The target was a phosphatidylglycerol/phosphatidylinositol transfer protein from an unclassified Mortierella.

Target sequence: MKVNASFVILATAALAVVSAQTGPFTSFADCVTSPTQLTTTSFSLAPVPMCIAKPYCLTTTGTLSTAIIAGAKLAILGKYLQRVVYIDNRDLCTVLAANGTPCPVAAGPITLNMCINVKPNFWPNVPTNFQFQAVNGDGNILFCKAGKIPSFALNL

Starting nanobody, numbered sequentially along its chain: DVQLVESGGGLVHPGGSLRLSCAASGRTSSIAKMGWFRQAPGKDREFVAAINWNGGKTYYADSVQGRFTISRDNDKNSVYLQMNSLKPEDTAVYYCAAAVLLSETNTEGTYDYWGRGTQVTVSS

Co-folded model of the target and the binder:
Amino acid sequence: MKVNASFVILATAALAVVSAQTGPFTSFADCVTSPTQLTTTSFSLAPVPMCIAKPYCLTTTGTLSTAIIAGAKLAILGKYLQRVVYIDNRDLCTVLAANGTPCPVAAGPITLNMCINVKPNFWPNVPTNFQFQAVNGDGNILFCKAGKIPSFALNL
Amino acid sequence: DVQLVESGGGLVHPGGSLRLSCAASGRTSSIAKMGWFRQAPGKDREFVAAINWNGGKTYYADSVQGRFTISRDNDKNSVYLQMNSLKPEDTAVYYCAAAVLLSETNTEGTYDYWGRGTQVTVSS
């Protein structure tokens, strides 16, 4: 006669560090091959996951070959299965001014912080291929970074 | 999303001229560049011409340089392709395309939105 002890195994220790949104996302690649006006040493996004209607910040350190001037744009493009699922276009100088670095931003060593609210657009709750491109007021590319960013929490 | 509608295709004799139009609607403020591609029967789609939305810098395939002129209308979110000195080898479906990001190249993969195309036929 055998007694079966049924233990309920509670998976209480699923420590998903990614769910804590503590570390920045840094797995970016360049989306252009020619030299850009910002030569980056680091490029990061926090927090992950990104949440609808909540802020996120892009932080980059590097060297500017020329000043960032008025008319600069920041484009954010998200794709899933080759389909555009997110677009956000910002005046870069407005974003930089709100983060303590008003244009014109002088050439040389720089750290840029670009904090933006996620648009209230509907987008898939899956890892999404994002591209972040800044174009200077002179029409030249400041930077272009691409990354497959982890799934997003739904806005409830 | 961005929608693109081409017009102005048709039949024309060799040496003739034709003007294509492409109207963009929807999220047009997101457009960084617009252009034209073409596809002849049995061939891959090839780049024809492009224009940057800011600054108006233009790009042309070698095969059309000096014969075709791309332009834009700031108020109508439209681009135009003036095609002069048309040759039988210009016969193709012409597609309007738009890109959200600038790229140093003009390949199909660098464009995000496409029109349905308009037929151009150059024949005697």

Every structure and binding outcome described here was predicted by computation, and none was measured.

The first mutant changed nanobody CDR3 with V to Y at position 100, L to I at position 102 and D to V at position 112, and it scored below the starting design. Y100 retained contact with target L77 and also reached V84 and I87, while I102 reproduced the contacts of leucine. V112 exchanged a salt bridge with target K79 for packing against V84. Nanobody S30 and Y113 lost their contacts with target I87 and V84, respectively, so the new packing may merely have displaced the old.

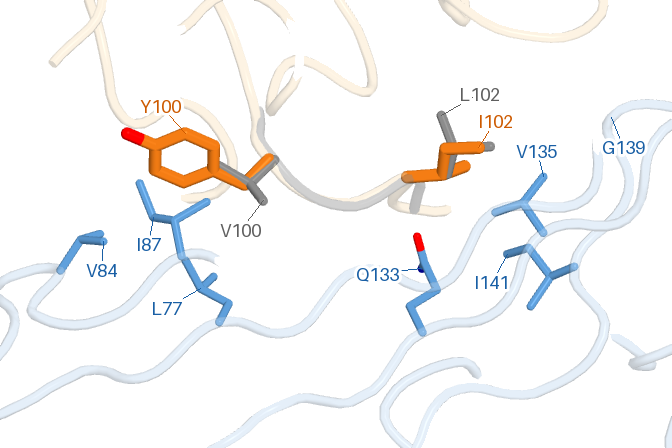
L to I at position 102 and V to Y at position 100 near target L77, V84, I87 and Q133, with old side chains gray, new ones orange and target residues blue. Dashes in these pictures mark polar contacts in a single prediction; the text follows the consensus of the predictions, so the two can differ.

Combining L to N at position 101 with Y to F at position 113 was predicted to diminish binding. L101 had rested against target L77, Q131 and Q133, whereas N101 hydrogen-bonded to Q131 and stayed against Q133 but left L77. F113 added target I87 to the existing V84 contact. The new interactions apparently did not repay the loss of nonpolar contact with L77.

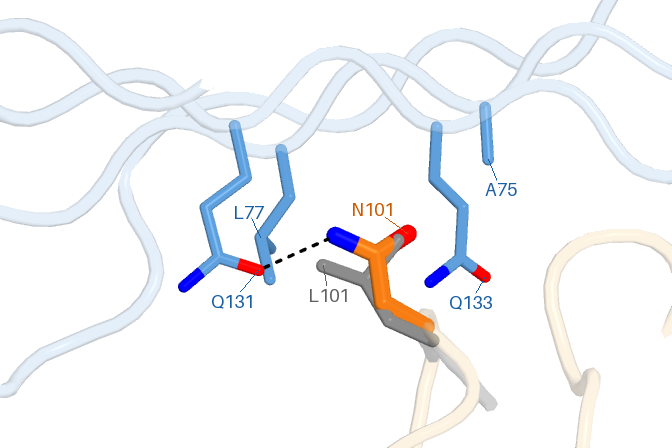
L to N at position 101, beside target A75, L77, Q131 and Q133.

With V to K at position 100 and L to S at position 102, the modelled interface deteriorated sharply. V100 had lain against target L77, and L102 against V135 and I141, its backbone hydrogen-bonded to Q133. The mutant could not be placed reliably on the target, plausibly because charged and polar side chains suited these hydrophobic surfaces poorly.

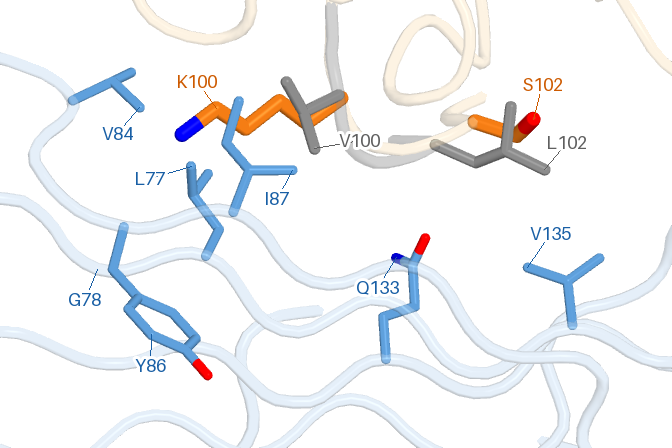
L to S at position 102 and V to K at position 100, superimposed on the earlier pose near target L77, V84, Q133 and V135.

A mutant carrying L to Y at position 101 and Y to F at position 113 scored far below the starting design. No dependable binding arrangement emerged. Since F113 had also been present in a less impaired mutant, suspicion fell on Y101, whose ring may have fitted badly among target L77, Q131 and Q133.

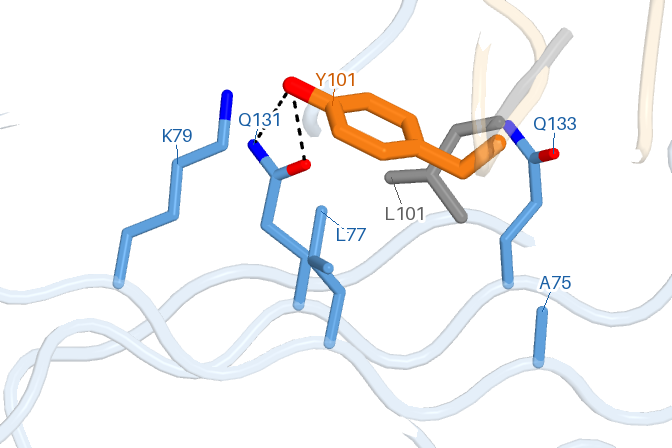
L to Y at position 101, with target L77, K79, Q131 and Q133.

Substituting V to M at position 100 and D to Q at position 112 diminished predicted binding. Methionine, though hydrophobic, lost valine's contact with target L77 and only grazed A75. Q112 gave up the salt bridge to target K79 and settled against V84, which nanobody Y113 no longer touched. The costs of the two substitutions could not be separated.

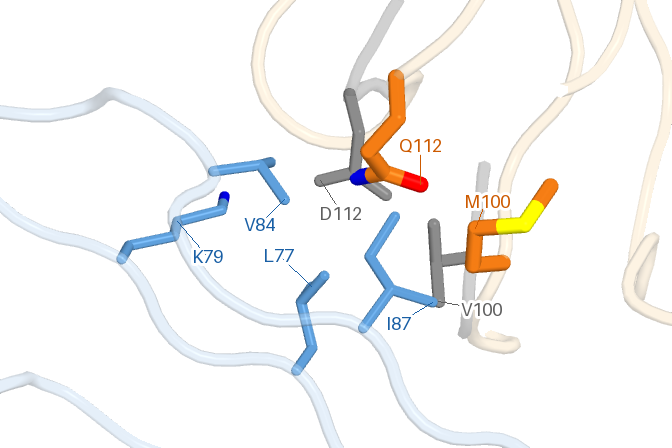
D to Q at position 112 and V to M at position 100, near target L77, K79, V84 and I87.

On its own, L to N at position 101 was predicted to diminish binding greatly. Leucine's packing against target L77, Q131 and Q133 gave way to an uncertain complex, suggesting that this site needed a nonpolar side chain. By comparison, F113 seemed to have cushioned the same substitution in the second mutant.

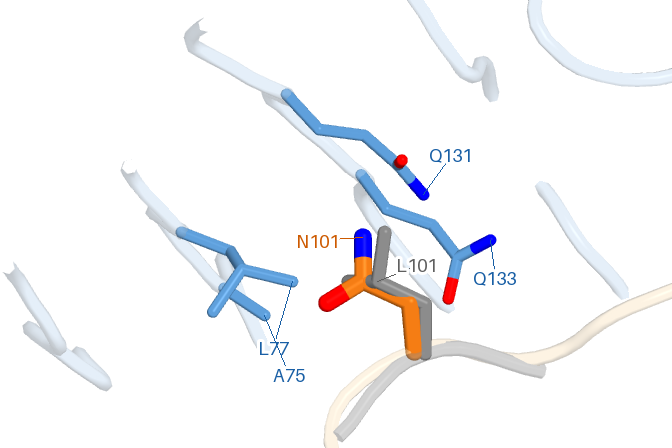
The single substitution L to N at position 101, among target A75, L77, Q131 and Q133.

In CDR1, S to K at position 30 scored far below the starting design, which remained the current lead. Lysine touched target I87 just as serine had. The losses appeared in CDR3, where E104 no longer lay against target V32 or hydrogen-bonded to T33. The longer, charged side chain may have shifted the nanobody, but its own contacts did not explain the result.

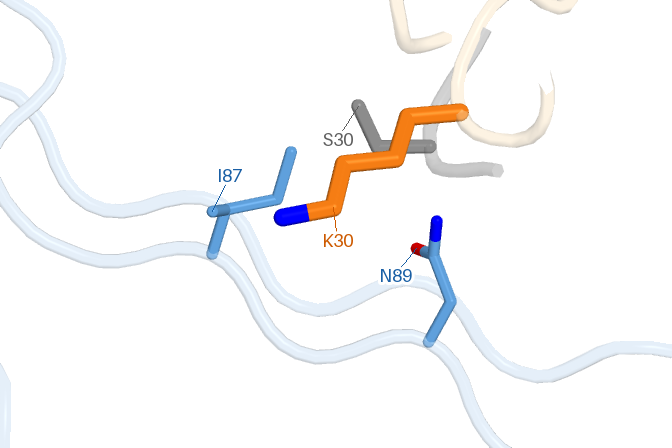
S to K at position 30, next to target I87 and N89.

The substitution R to Y at position 27 was predicted to boost binding, and this mutant became the current lead. Arginine had simply leaned on target I87. Tyrosine preserved that contact and added hydrogen bonds to target K119 and the N89 backbone, consistent with a rigid ring that could pack while presenting a hydroxyl group. Elsewhere, the nanobody S29 backbone bonded to target N89, nanobody V100 reached target I87, and nanobody E104 bonded to target S34.

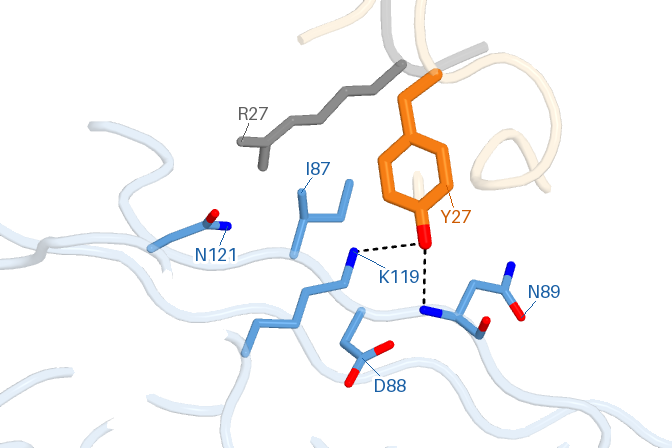
R to Y at position 27, with target I87, D88, N89 and K119.

The next mutant added G to S at position 55, L to I at position 101 and E to D at position 104, and the modelled interface improved. S55, in CDR2, made no consistent contact, and I101 kept leucine's partners. Like glutamate, D104 touched target V32 and hydrogen-bonded to S34 and the backbones of T33 and S34, but its packing moved from S34 to T33, whose side chain it also bonded. The shorter acid may have fitted this loop more closely, although no substitution was tested alone. All three were carried forward.

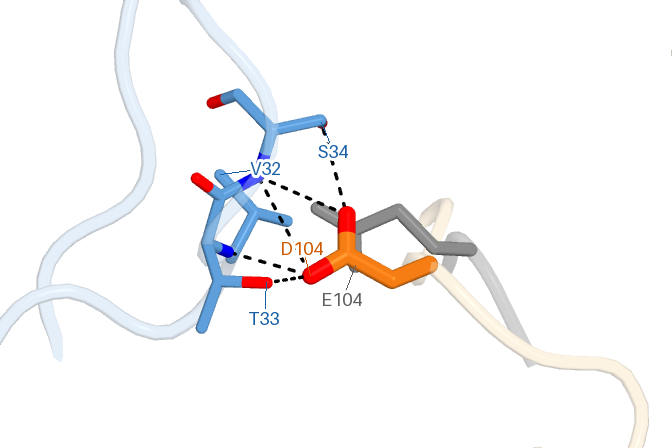
E to D at position 104, beside target V32, T33 and S34.

Pairing I to Y at position 101 with D to L at position 112 gave a mutant that scored far below the current lead. I101 had nestled against target L77, Q131 and Q133, and D112 had paired with K79, but the mutant had no trustworthy placement. Tyrosine at 101 was again a plausible culprit, though L112 could have contributed.

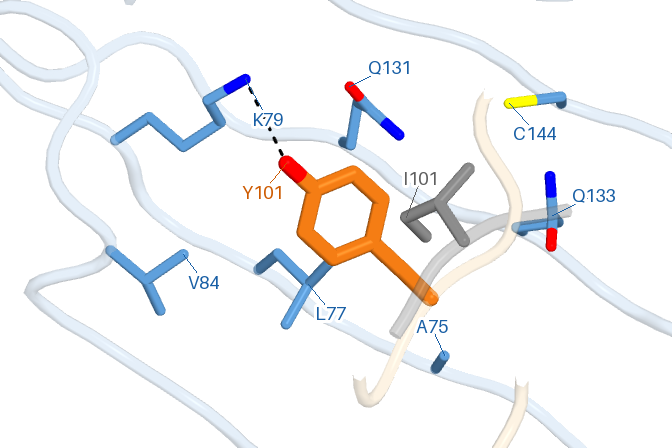
I to Y at position 101, among target A75, L77, Q131 and Q133.

Changing N to G at position 54 left predicted binding about the same, and the current lead was retained. Asparagine had only brushed target K73, and glycine was similarly marginal at G139, suggesting that the side chain had contributed little. The hydrogen bond between the nanobody S29 backbone and target N89 disappeared without evident cost.

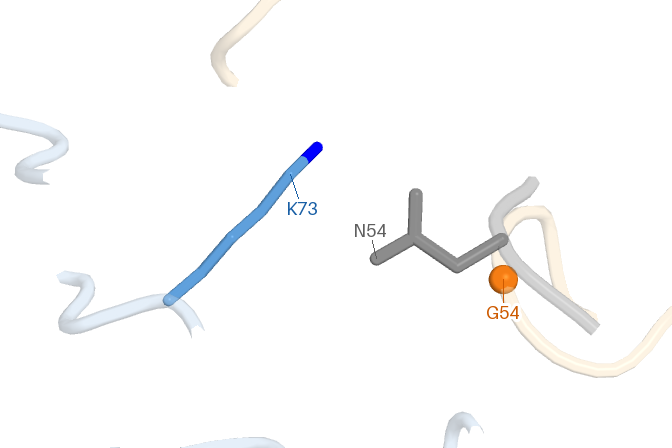
N to G at position 54, near target K73.

The modelled interface deteriorated severely with L to G at position 102 and D to E at position 112. No reliable complex was obtained. Glycine removed the side chain that had covered target I141, and its flexibility may have loosened the backbone hydrogen bond to Q133. Glutamate conserved the charge that had paired with target K79, although its extra length could not be assumed harmless.

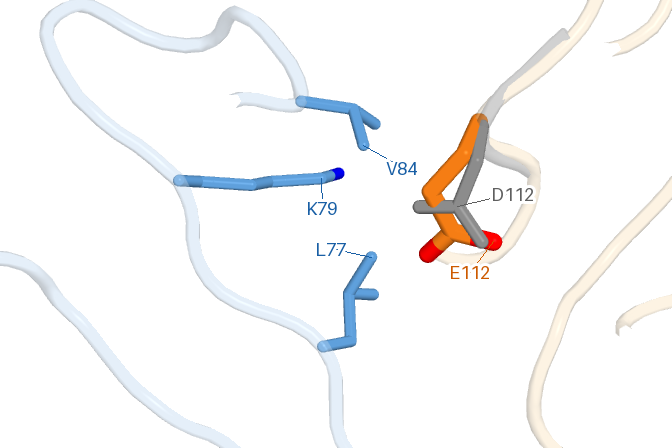
D to E at position 112, superimposed on the earlier pose with target L77, K79 and V84.

Together, I to F at position 101 and L to R at position 102 were predicted to diminish binding greatly. Yet F101 kept isoleucine's partners and added target A75, F132 and C144, while R102 kept leucine's contacts and bonded to the target G139 backbone. Nanobody D104, however, lost its packing against target V32 and a hydrogen bond to S34. The bulkier pair may have gained local contacts at the expense of seating the rest of CDR3.

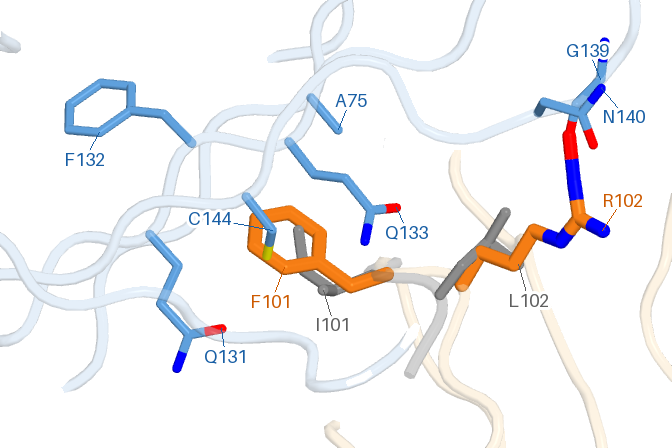
I to F at position 101 and L to R at position 102, with target A75, F132, Q133, G139 and C144.

A mutant joining N to G at position 54 with D to T at position 112 scored above the current lead and replaced it. T112 gave up the salt bridge to target K79 and only skimmed V84 and I87, while G54 lightly touched target D138 and G139. Nanobody N52 now hydrogen-bonded to the target G139 backbone, and nanobody S55 rested against that residue. The nanobody S29 backbone switched from target N89 to K73, and nanobody Y27 and S30 left target I87. Because G54 alone had been neutral, T112 probably enabled this rearrangement, either by itself or with the glycine.

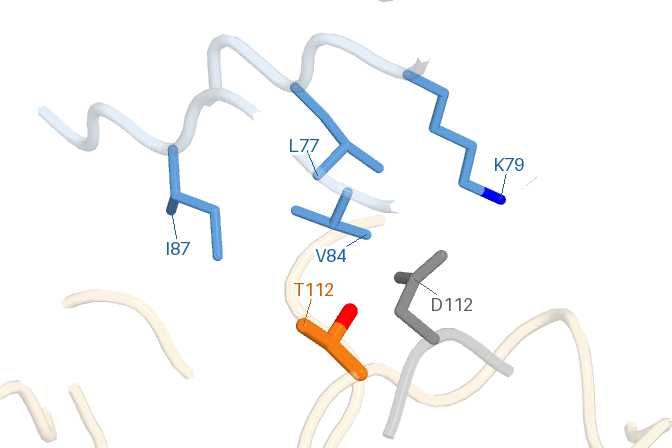
D to T at position 112, near target L77, K79, V84 and I87.

With Y to Q at position 27, S to W at position 29 and Y to V at position 113, the modelled interface deteriorated. Q27 lost tyrosine's hydrogen bond to the target N89 backbone, V113 lost a faint contact with target I87, and nanobody S55 parted from target G139. W29 kept the backbone bond to target K73 and lay against N89 and R90, and nanobody V100 also reached N89. This added packing evidently did not compensate, with the removal of Y27 a plausible but unisolated cause.

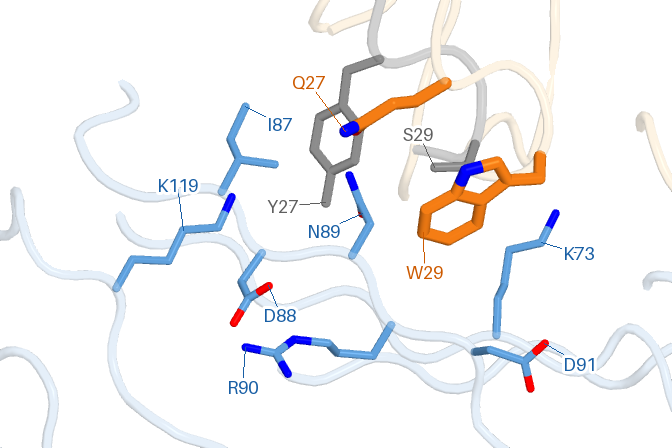
S to W at position 29 and Y to Q at position 27, with target K73, I87, N89 and R90.

The best design overall carried Y27, G54, S55, I101, D104 and T112. It scored far above the starting nanobody, and its interface was predicted with confidence.

Final sequence: DVQLVESGGGLVHPGGSLRLSCAASGYTSSIAKMGWFRQAPGKDREFVAAINWGSGKTYYADSVQGRFTISRDNDKNSVYLQMNSLKPEDTAVYYCAAAVILSDTNTEGTYTYWGRGTQVTVSS

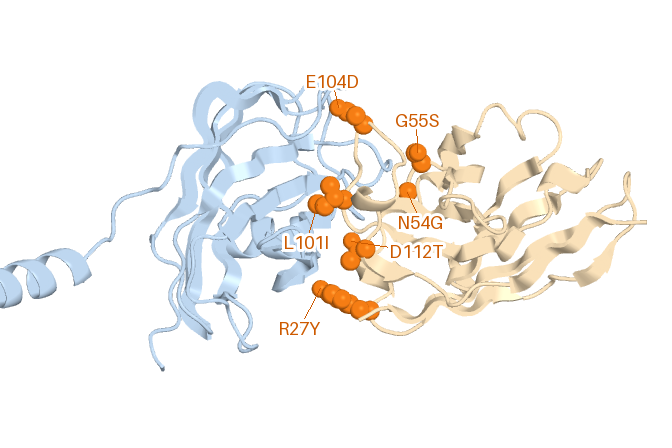
The whole final complex, with the target pale blue, the nanobody pale orange and side chains that differ from the start as orange spheres.

Taken together, the predictions favored an aliphatic CDR3 core against the target's strands: V100 on target L77, leucine or isoleucine at 101 among target L77, Q131 and Q133, and L102 over target V135 and I141, with its backbone bonded to Q133. Around this core they favored hydrogen bonding, from an acid at 104 to the target loop at T33 and S34, from tyrosine at 27 to target N89, and from the S29 backbone to target K73. Nanobody N52 and S55 supplied small polar side chains beside target G139. The salt bridge from position 112 was dispensable, although threonine was the only replacement found in an improved mutant.

The clearest changes to avoid were asparagine at 101 and lysine at 30, each tested alone. Combined substitutions also argued against aromatic rings at 101, larger residues at 100, and very small or charged residues at 102. Extra contacts often accompanied poorer predicted binding, and the predictions favored additions that left both the aliphatic core and the loop contacts of position 104 intact.